Client: The target is nucleoid-associated protein A2V71_04020, from candidate-phyla bacteria: MFDKAKQLYGLQKKARAIQKELKETEVEAKAANGLVSVVFNGEQHIQEVLIDESLLKPENKRDLEKALQQCVAEAISRVQAIASEKMKAIAGDLNIPGM

The starting nanobody, numbered sequentially along its chain, is: QVQLVESGGGSVQAGGSLRLSCAASGRTSSIFLMAWFRQAPGKERENVAVISRNGRRTYYAESVKGRFTISRDNAKNTVYLQMNSLKPEDTAVYYCAALPREVSGRFKPESYDYWGQGTQVTVSS

The two are predicted to dock like this:
């Protein structure tokens, strides 16, 4: 019981360090020739949405919807890949047992 | 393929002000974040401030909050560091740095791909 408490504390400390590093990771995805972009952090929290004013007209509604979908999908995919690589690197360095 | 040139360094009395400039050239459209770092003699290079491409997100080291302001002029591809209320401990070589895309640790020097040559700032008591 006492050995498991020590293991849990160590794992919680490592998890907090990973979370901090992910919060400081930023990914930008662009679409519509750079007229639409989004920024996510490594925890998949959206940080920024940028839409060029030239797209803020009714005739651009469909193009804007497509660009946003593309940006969000791409950003999430890249964030997930980065988070996976950070977890693998840290786990290897720390020799974390049986998670 | 990005070149960074700092300017505006010099010597000032404590309490004084300086404005540093970092002119970027080359493939500047690929830059995601820009930052100022500094290195005092015998110390490791440390982050001072970070700014996003559009200037809307800024981050500061705790030791400079309220005294330093990072800004940019995208038409000139130039980033500025306005340094007010300077202290002797601000004495260092200041480096401009650029990061082309996704970053792990936006405050860590090893995350940045492009660096200027540095500009000396000396604050006398």
């Amino acid at each position: 019981m006492f050995d498991k408490a020590k293991q849990l504390y160590g794992l919680q400390k490592k998890a907090r360090a990973i979370q901090k590093e992910l919060k400081e990771t930023e990914v930008e995805a662009k679409a519509a020739n750079g007229l639409v972009s989004v920024v996510f952090n490594g925890e998949q929290h959206i940080q920024e949405v940028l839409i060029d004013e030239s797209l803020l007209k009714p005739e651009n509604k469909r193009d804007l919807e497509k660009a946003l979908q593309q940006c969000v999908a791409e950003a999430i995919s890249r964030v997930q890949a980065i988070a996976s690589e950070k977890m693998k690197a840290i786990a290897g360095d720390l020799n974390i047992p049986g998670m | 393929q990005v070149q960074l040139v700092e300017s505006g360094g010099g010597s000032v009395q404590a309490g004084g002000s300086l404005r540093l400039s970092c002119a970027a050239s080359g493939r500047t459209s690929s830059i995601f974040l820009m930052a100022w770092f500094r290195q005092a003699p015998g110390k490791e290079r440390e982050n001072v401030a970070v700014i996003s491409r559009n200037g809307r997100r800024t981050y500061y080291a705790e030791s400079v909050k309220g005294r330093f302001t990072i800004s940019r002029d995208n038409a000139k591809n130039t980033v500025y560091l306005q340094m007010n209320s300077l202290k002797p401990e601000d004495t260092a070589v200041y480096y401009c740095a650029a990061l082309p895309r996704e970053v792990s640790g936006r405050f860590k020097p090893e995350s940045y791909d492009y660096w200027g040559q540095g500009t000396q700032v000396t604050v006398s008591s």

Consultant: Every structure and effect here comes from a prediction model, and no binding has been measured.

Client: Round one pairs F32W in the binder's CDR1 with R53Y in CDR2. What happens?

Consultant: The starting design has no reliable placement on the target, so neither old residue has known contacts. The pair is predicted to be harmful. The variant is also unplaced, leaving no structural explanation.

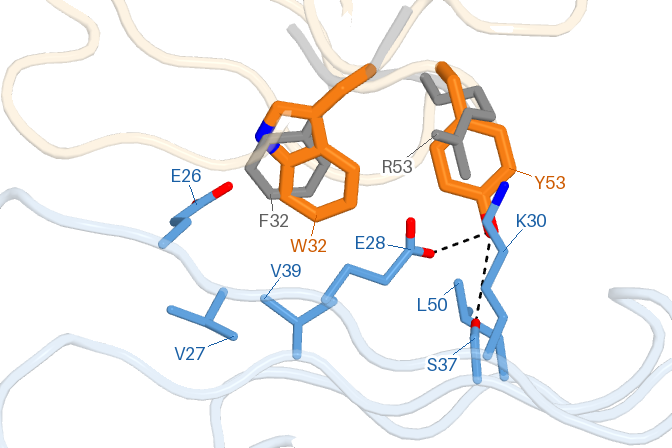
F32W and R53Y near target E26, E28 and K30, with old side chains gray, new ones orange and target residues blue. Dashes in these pictures mark polar contacts in a single prediction; the discussion ignores those that don't recur across predictions.

Client: What about R57H, in CDR2?

Consultant: R57 likewise has no known partner yet. The prediction is that this swap is harmful. The binding position remains uncertain, and the starting design stays the incumbent.

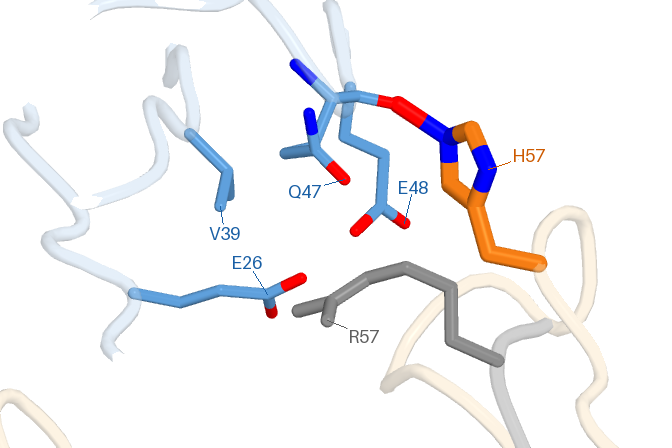
R57H with target E26, Q47 and E48.

Client: And G105V, in CDR3, where the glycine's contacts are also unknown?

Consultant: That is predicted to be helpful, and it becomes the incumbent. The binder now settles into a definite position, with V105 against E21 on a target helix. Valine may both add packing surface and stiffen a loop that glycine leaves flexible.

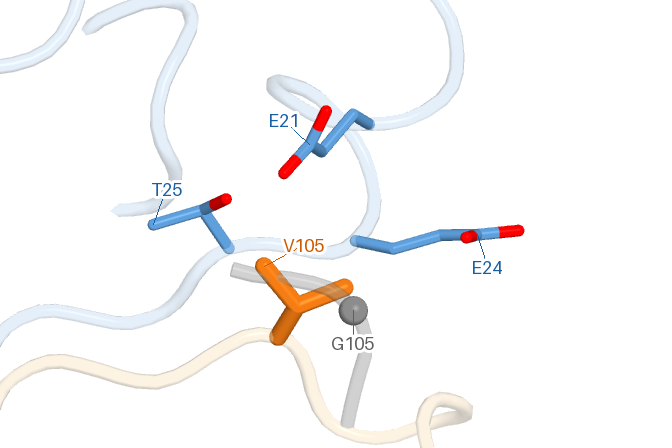
G105V with target E21, E24 and T25.

Client: What does R53K do?

Consultant: R53 forms a salt bridge with target E28, though it also lies near the positive K30. The swap is predicted to be harmless, with no gain, so arginine stays. Lysine finds no lasting partner; losing an attraction and a repulsion together may even out.

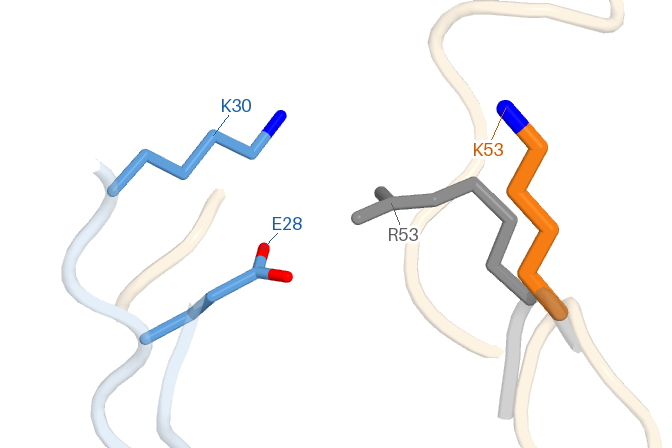
R53K with target E28 and K30.

Client: How do L33F and N54L fare together?

Consultant: L33, in CDR1, only grazes target E26, while N54, in CDR2, hydrogen-bonds to E48. Together they are predicted to be harmful, and the binder's placement becomes uncertain. Leucine cannot supply that side-chain bond and phenylalanine may crowd the site, but either could be responsible.

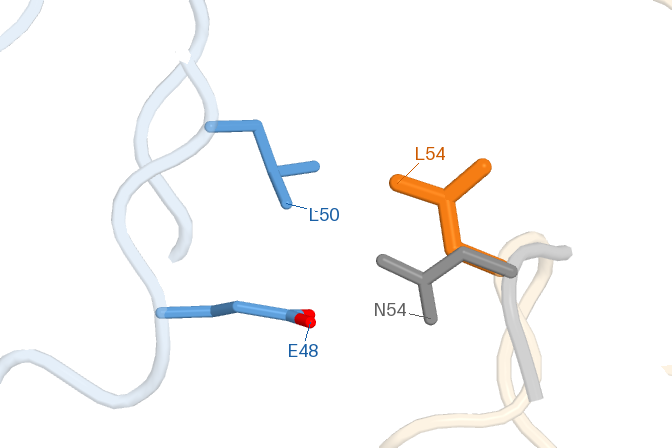
N54L with target E48 and L50.

Client: What if R57H is tried on the present incumbent?

Consultant: Here R57 makes salt bridges to E26 and E48, on the target's strands, and rests against E48. The swap is predicted to be very harmful, leaving no dependable pose. Histidine is shorter and mostly uncharged, so it probably cannot hold both glutamates.

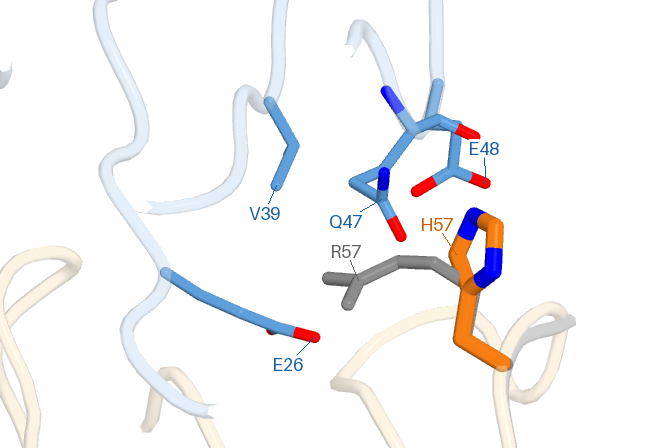
R57H, with the variant overlaid on the earlier design's pose, near target E26 and E48.

Client: And F32L with R106Y?

Consultant: F32 lies against target E26 and E28. R106, in CDR3, makes a salt bridge to E26, packs against E24 and hydrogen-bonds to E24's backbone. This combination is predicted to be harmless but no better, so the incumbent stands. L32 still touches E28, and Y106 keeps the packing and main-chain bond with E24. Those may be enough without the salt bridge.

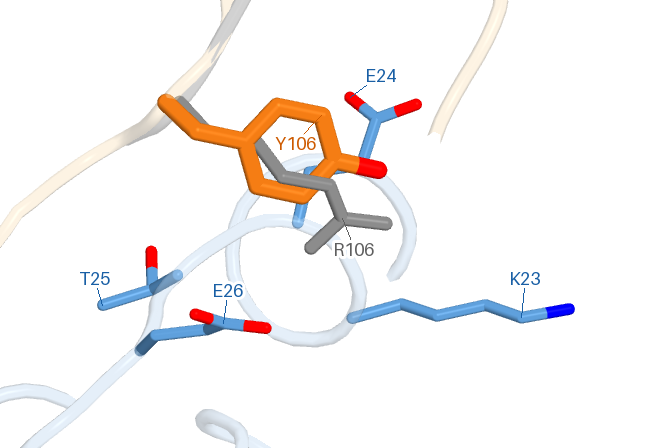
R106Y with target K23, E24 and E26.

Client: What about F32E, replacing that same ring beside E26 and E28?

Consultant: It is predicted to be severely harmful, and the model can no longer place the binder reliably. Since leucine is tolerated, the likely trouble is a negative charge beside the target's glutamates.

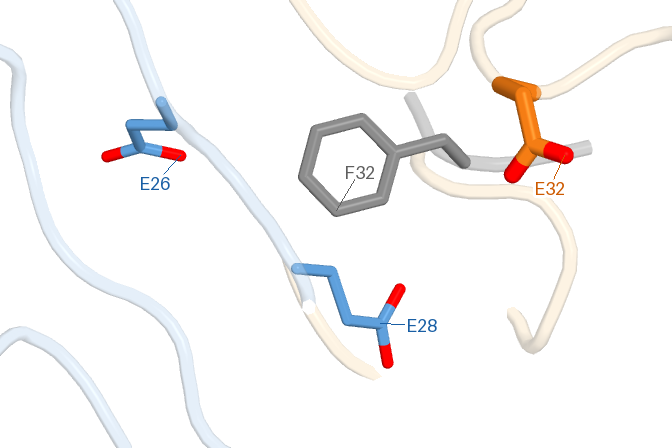
F32E with target E26 and E28.

Client: What does S104P do in CDR3?

Consultant: S104 pairs its backbone with that of target E26. Proline is predicted to be harmful here, and the pose becomes uncertain. It lacks an amide hydrogen and restricts the chain's shape, either of which could upset the pairing.

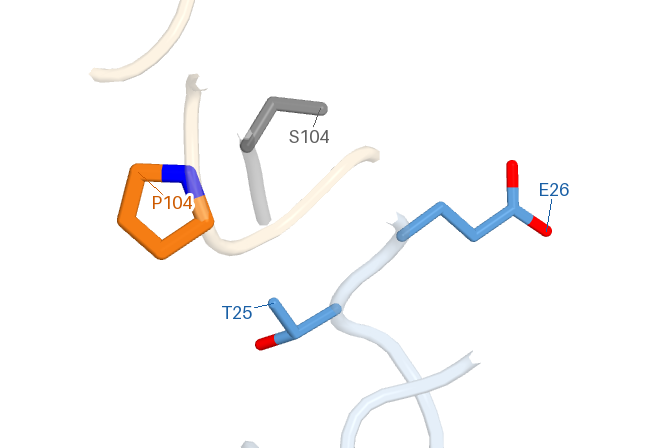
S104P with target T25 and E26.

Client: And I31R, in CDR1?

Consultant: I31 has no persistent contact with the target. The swap is predicted to be very helpful, giving a new incumbent. R31 hydrogen-bonds to the backbone of target G34, and its neighbors rearrange. Binder L33 meets E26, S52 meets E48, and R53 gains a salt bridge to E26 while escaping K30. F32 leaves E26 and E28. The benefit may come from this broader resettling as much as from the new bond.

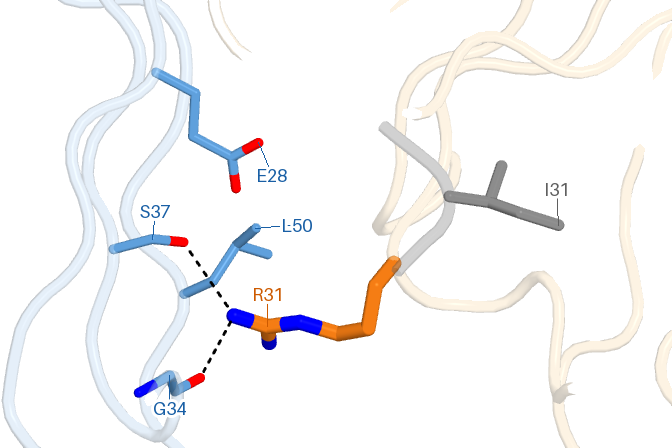
I31R, with the old binder overlaid on the new pose, near target G34 and S37.

Client: How does F107Y do, in CDR3?

Consultant: F107 rests against target E24. Adding the hydroxyl is predicted to be harmless, without benefit, and is not kept. Tyrosine sits against E24 too, so the ring seems to be what counts. Elsewhere, gains and losses among the polar contacts may offset each other.

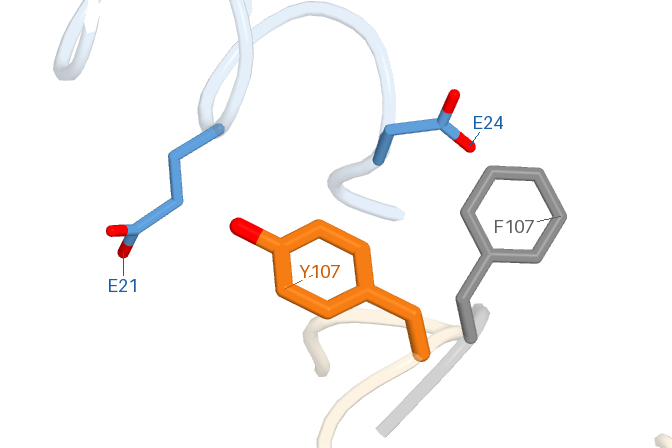
F107Y with target E21 and E24.

Client: What about E102K, in the same loop?

Consultant: E102 pairs backbones with target E28, packs against it, and forms a salt bridge with R78 on a helix. Reversing its charge is predicted to be harmful. K102 retains the backbone bond but loses the packing and faces R78 with a like charge. Although the site is largely acidic, this spot appears unsuited to lysine.

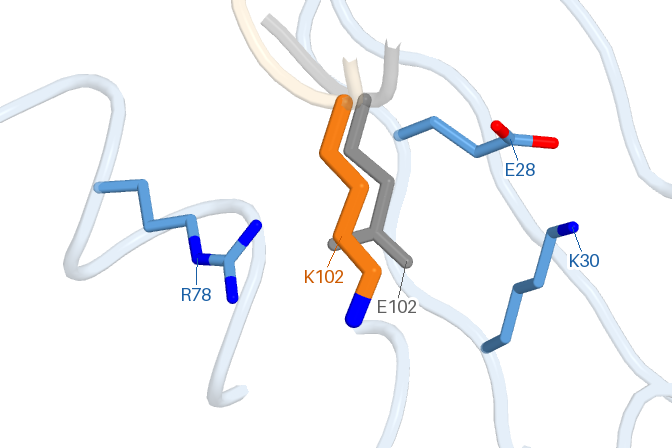
E102K with target E28, K30 and R78.

Client: And L99S together with F107Y?

Consultant: L99, in CDR3, makes no regular target contact, and F107 lies against E24. The pair is predicted to be helpful, and both swaps enter the incumbent. S99 also stays clear of the target, Y107 remains on E24, and binder N54 regains a hydrogen bond to E48. Since F107Y alone makes no difference, L99S probably matters, alone or in combination. The contacts do not show why.

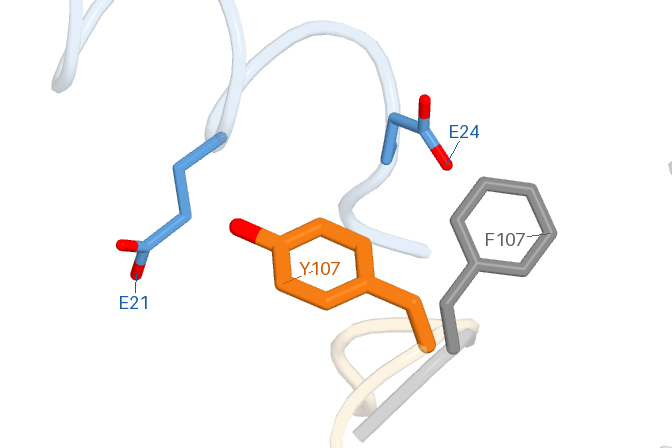
F107Y with target E21 and E24.

Client: What does S52K do, in CDR2?

Consultant: S52 only brushes target E48. Lysine here is predicted to be harmful. It does form salt bridges with E26 and E48, but binder R53 loses its bridge to E48 and its packing on L50, and L33 leaves E26. The lysine may simply compete for glutamates that are already engaged.

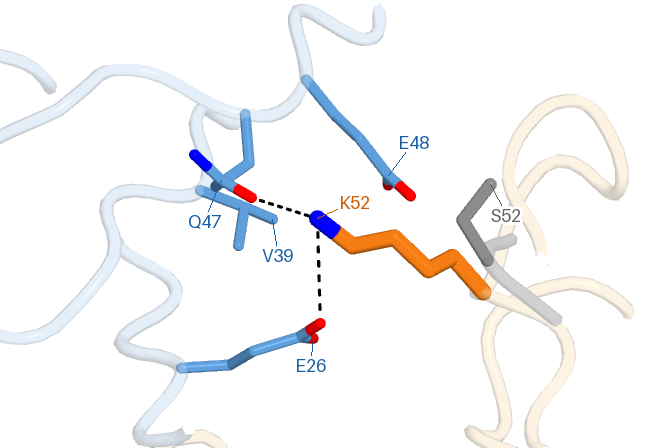
S52K with target E26, Q47 and E48.

Client: What about N54D with R106Y?

Consultant: N54 hydrogen-bonds to target E48 and lies against it. R106 has salt bridges and packing with E24 and E26, plus bonds to the backbones of K23 and E24. The two swaps are predicted to be harmful together. D54 reaches L50 but puts a negative charge near E48. Y106 keeps its packing and the E24 backbone bond while losing the salt bridges and the K23 bond. Either swap could cost something, though R106Y is tolerated in the earlier pairing.

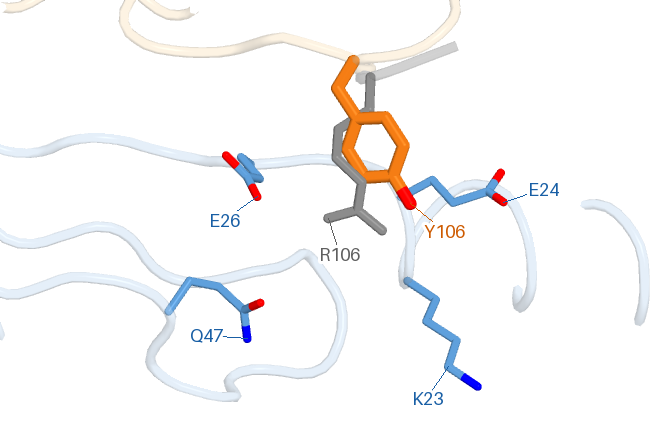
R106Y with target K23, E24 and E26.

Client: And N54H with S104R?

Consultant: N54 has those same contacts with E48, and S104 has only its backbone pairing with E26. This round is predicted to be helpful, and the variant takes over as incumbent. H54 trades E48 for packing on L50. R104 preserves the pairing, lies along E26 and makes salt bridges to E26 and E28. Binder R53 gives up its bridges to E26 and E48 and bonds to S37. The added charge is a plausible cause, but the swaps are not separated.

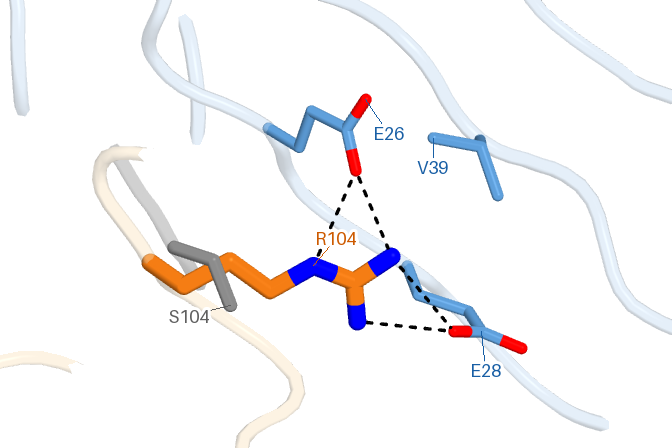
S104R with target E26, E28 and V39.

Client: What happens with R31D and H54N?

Consultant: By now R31 has no stable target contact, and H54 rests on L50. The pair is predicted to be harmless, with no improvement, so the incumbent stays. D31 finds no partner, and N54 bonds to E48 again. This suggests that position 31 now matters little and that R104 drives the previous gain, though two offsetting effects are possible.

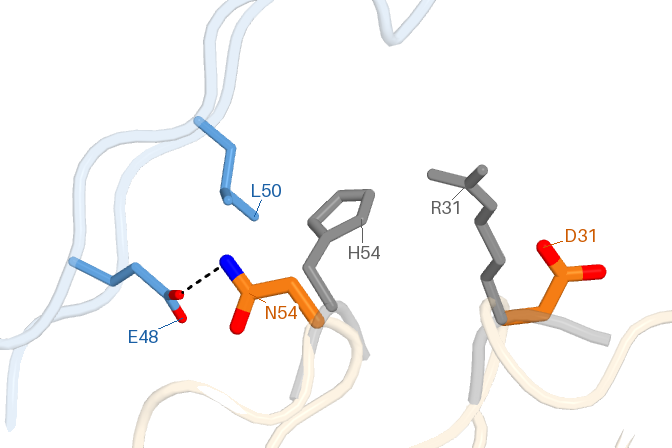
H54N and R31D with target E48 and L50.

Client: Which design is best overall?

Consultant: The one carrying I31R, N54H, L99S, S104R, G105V and F107Y. It is predicted to be far better than the start, with a confidently modelled interface: QVQLVESGGGSVQAGGSLRLSCAASGRTSSRFLMAWFRQAPGKERENVAVISRHGRRTYYAESVKGRFTISRDNAKNTVYLQMNSLKPEDTAVYYCAASPREVRVRYKPESYDYWGQGTQVTVSS

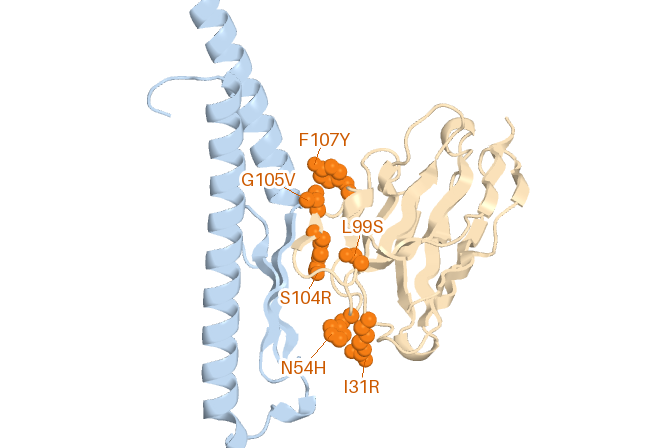
The final complex, with the target pale blue, the binder pale orange and side chains that differ from the start as orange spheres.

Client: So what does this target want from a binder?

Consultant: The predictions favor a CDR3 that runs along the target's acidic stretch like an extra strand. Binder positions 102, 104 and 106 pair their backbones with target E28, E26 and E24. Arginine suits 104 and 106, where it also reaches the glutamate side chains, though tyrosine can be tolerated at 106. Valines at 103 and 105 pack against V27 and the E21–E24 patch, a ring at 107 covers E24, and K108 forms a salt bridge with E21.

In CDR2, the predictions favor keeping arginine at 57 to span target E26 and E48. R53 engages E28 and S37 but seems less essential. Position 54 accepts histidine against L50 or asparagine bonded to E48.

They argue against proline at 104, histidine at 57, glutamate at 32 and possibly aspartate at 54. Positive charge needs the right place, since lysine is predicted to be harmful at 102, near target R78, and at 52, where neighboring arginines already serve the same glutamates.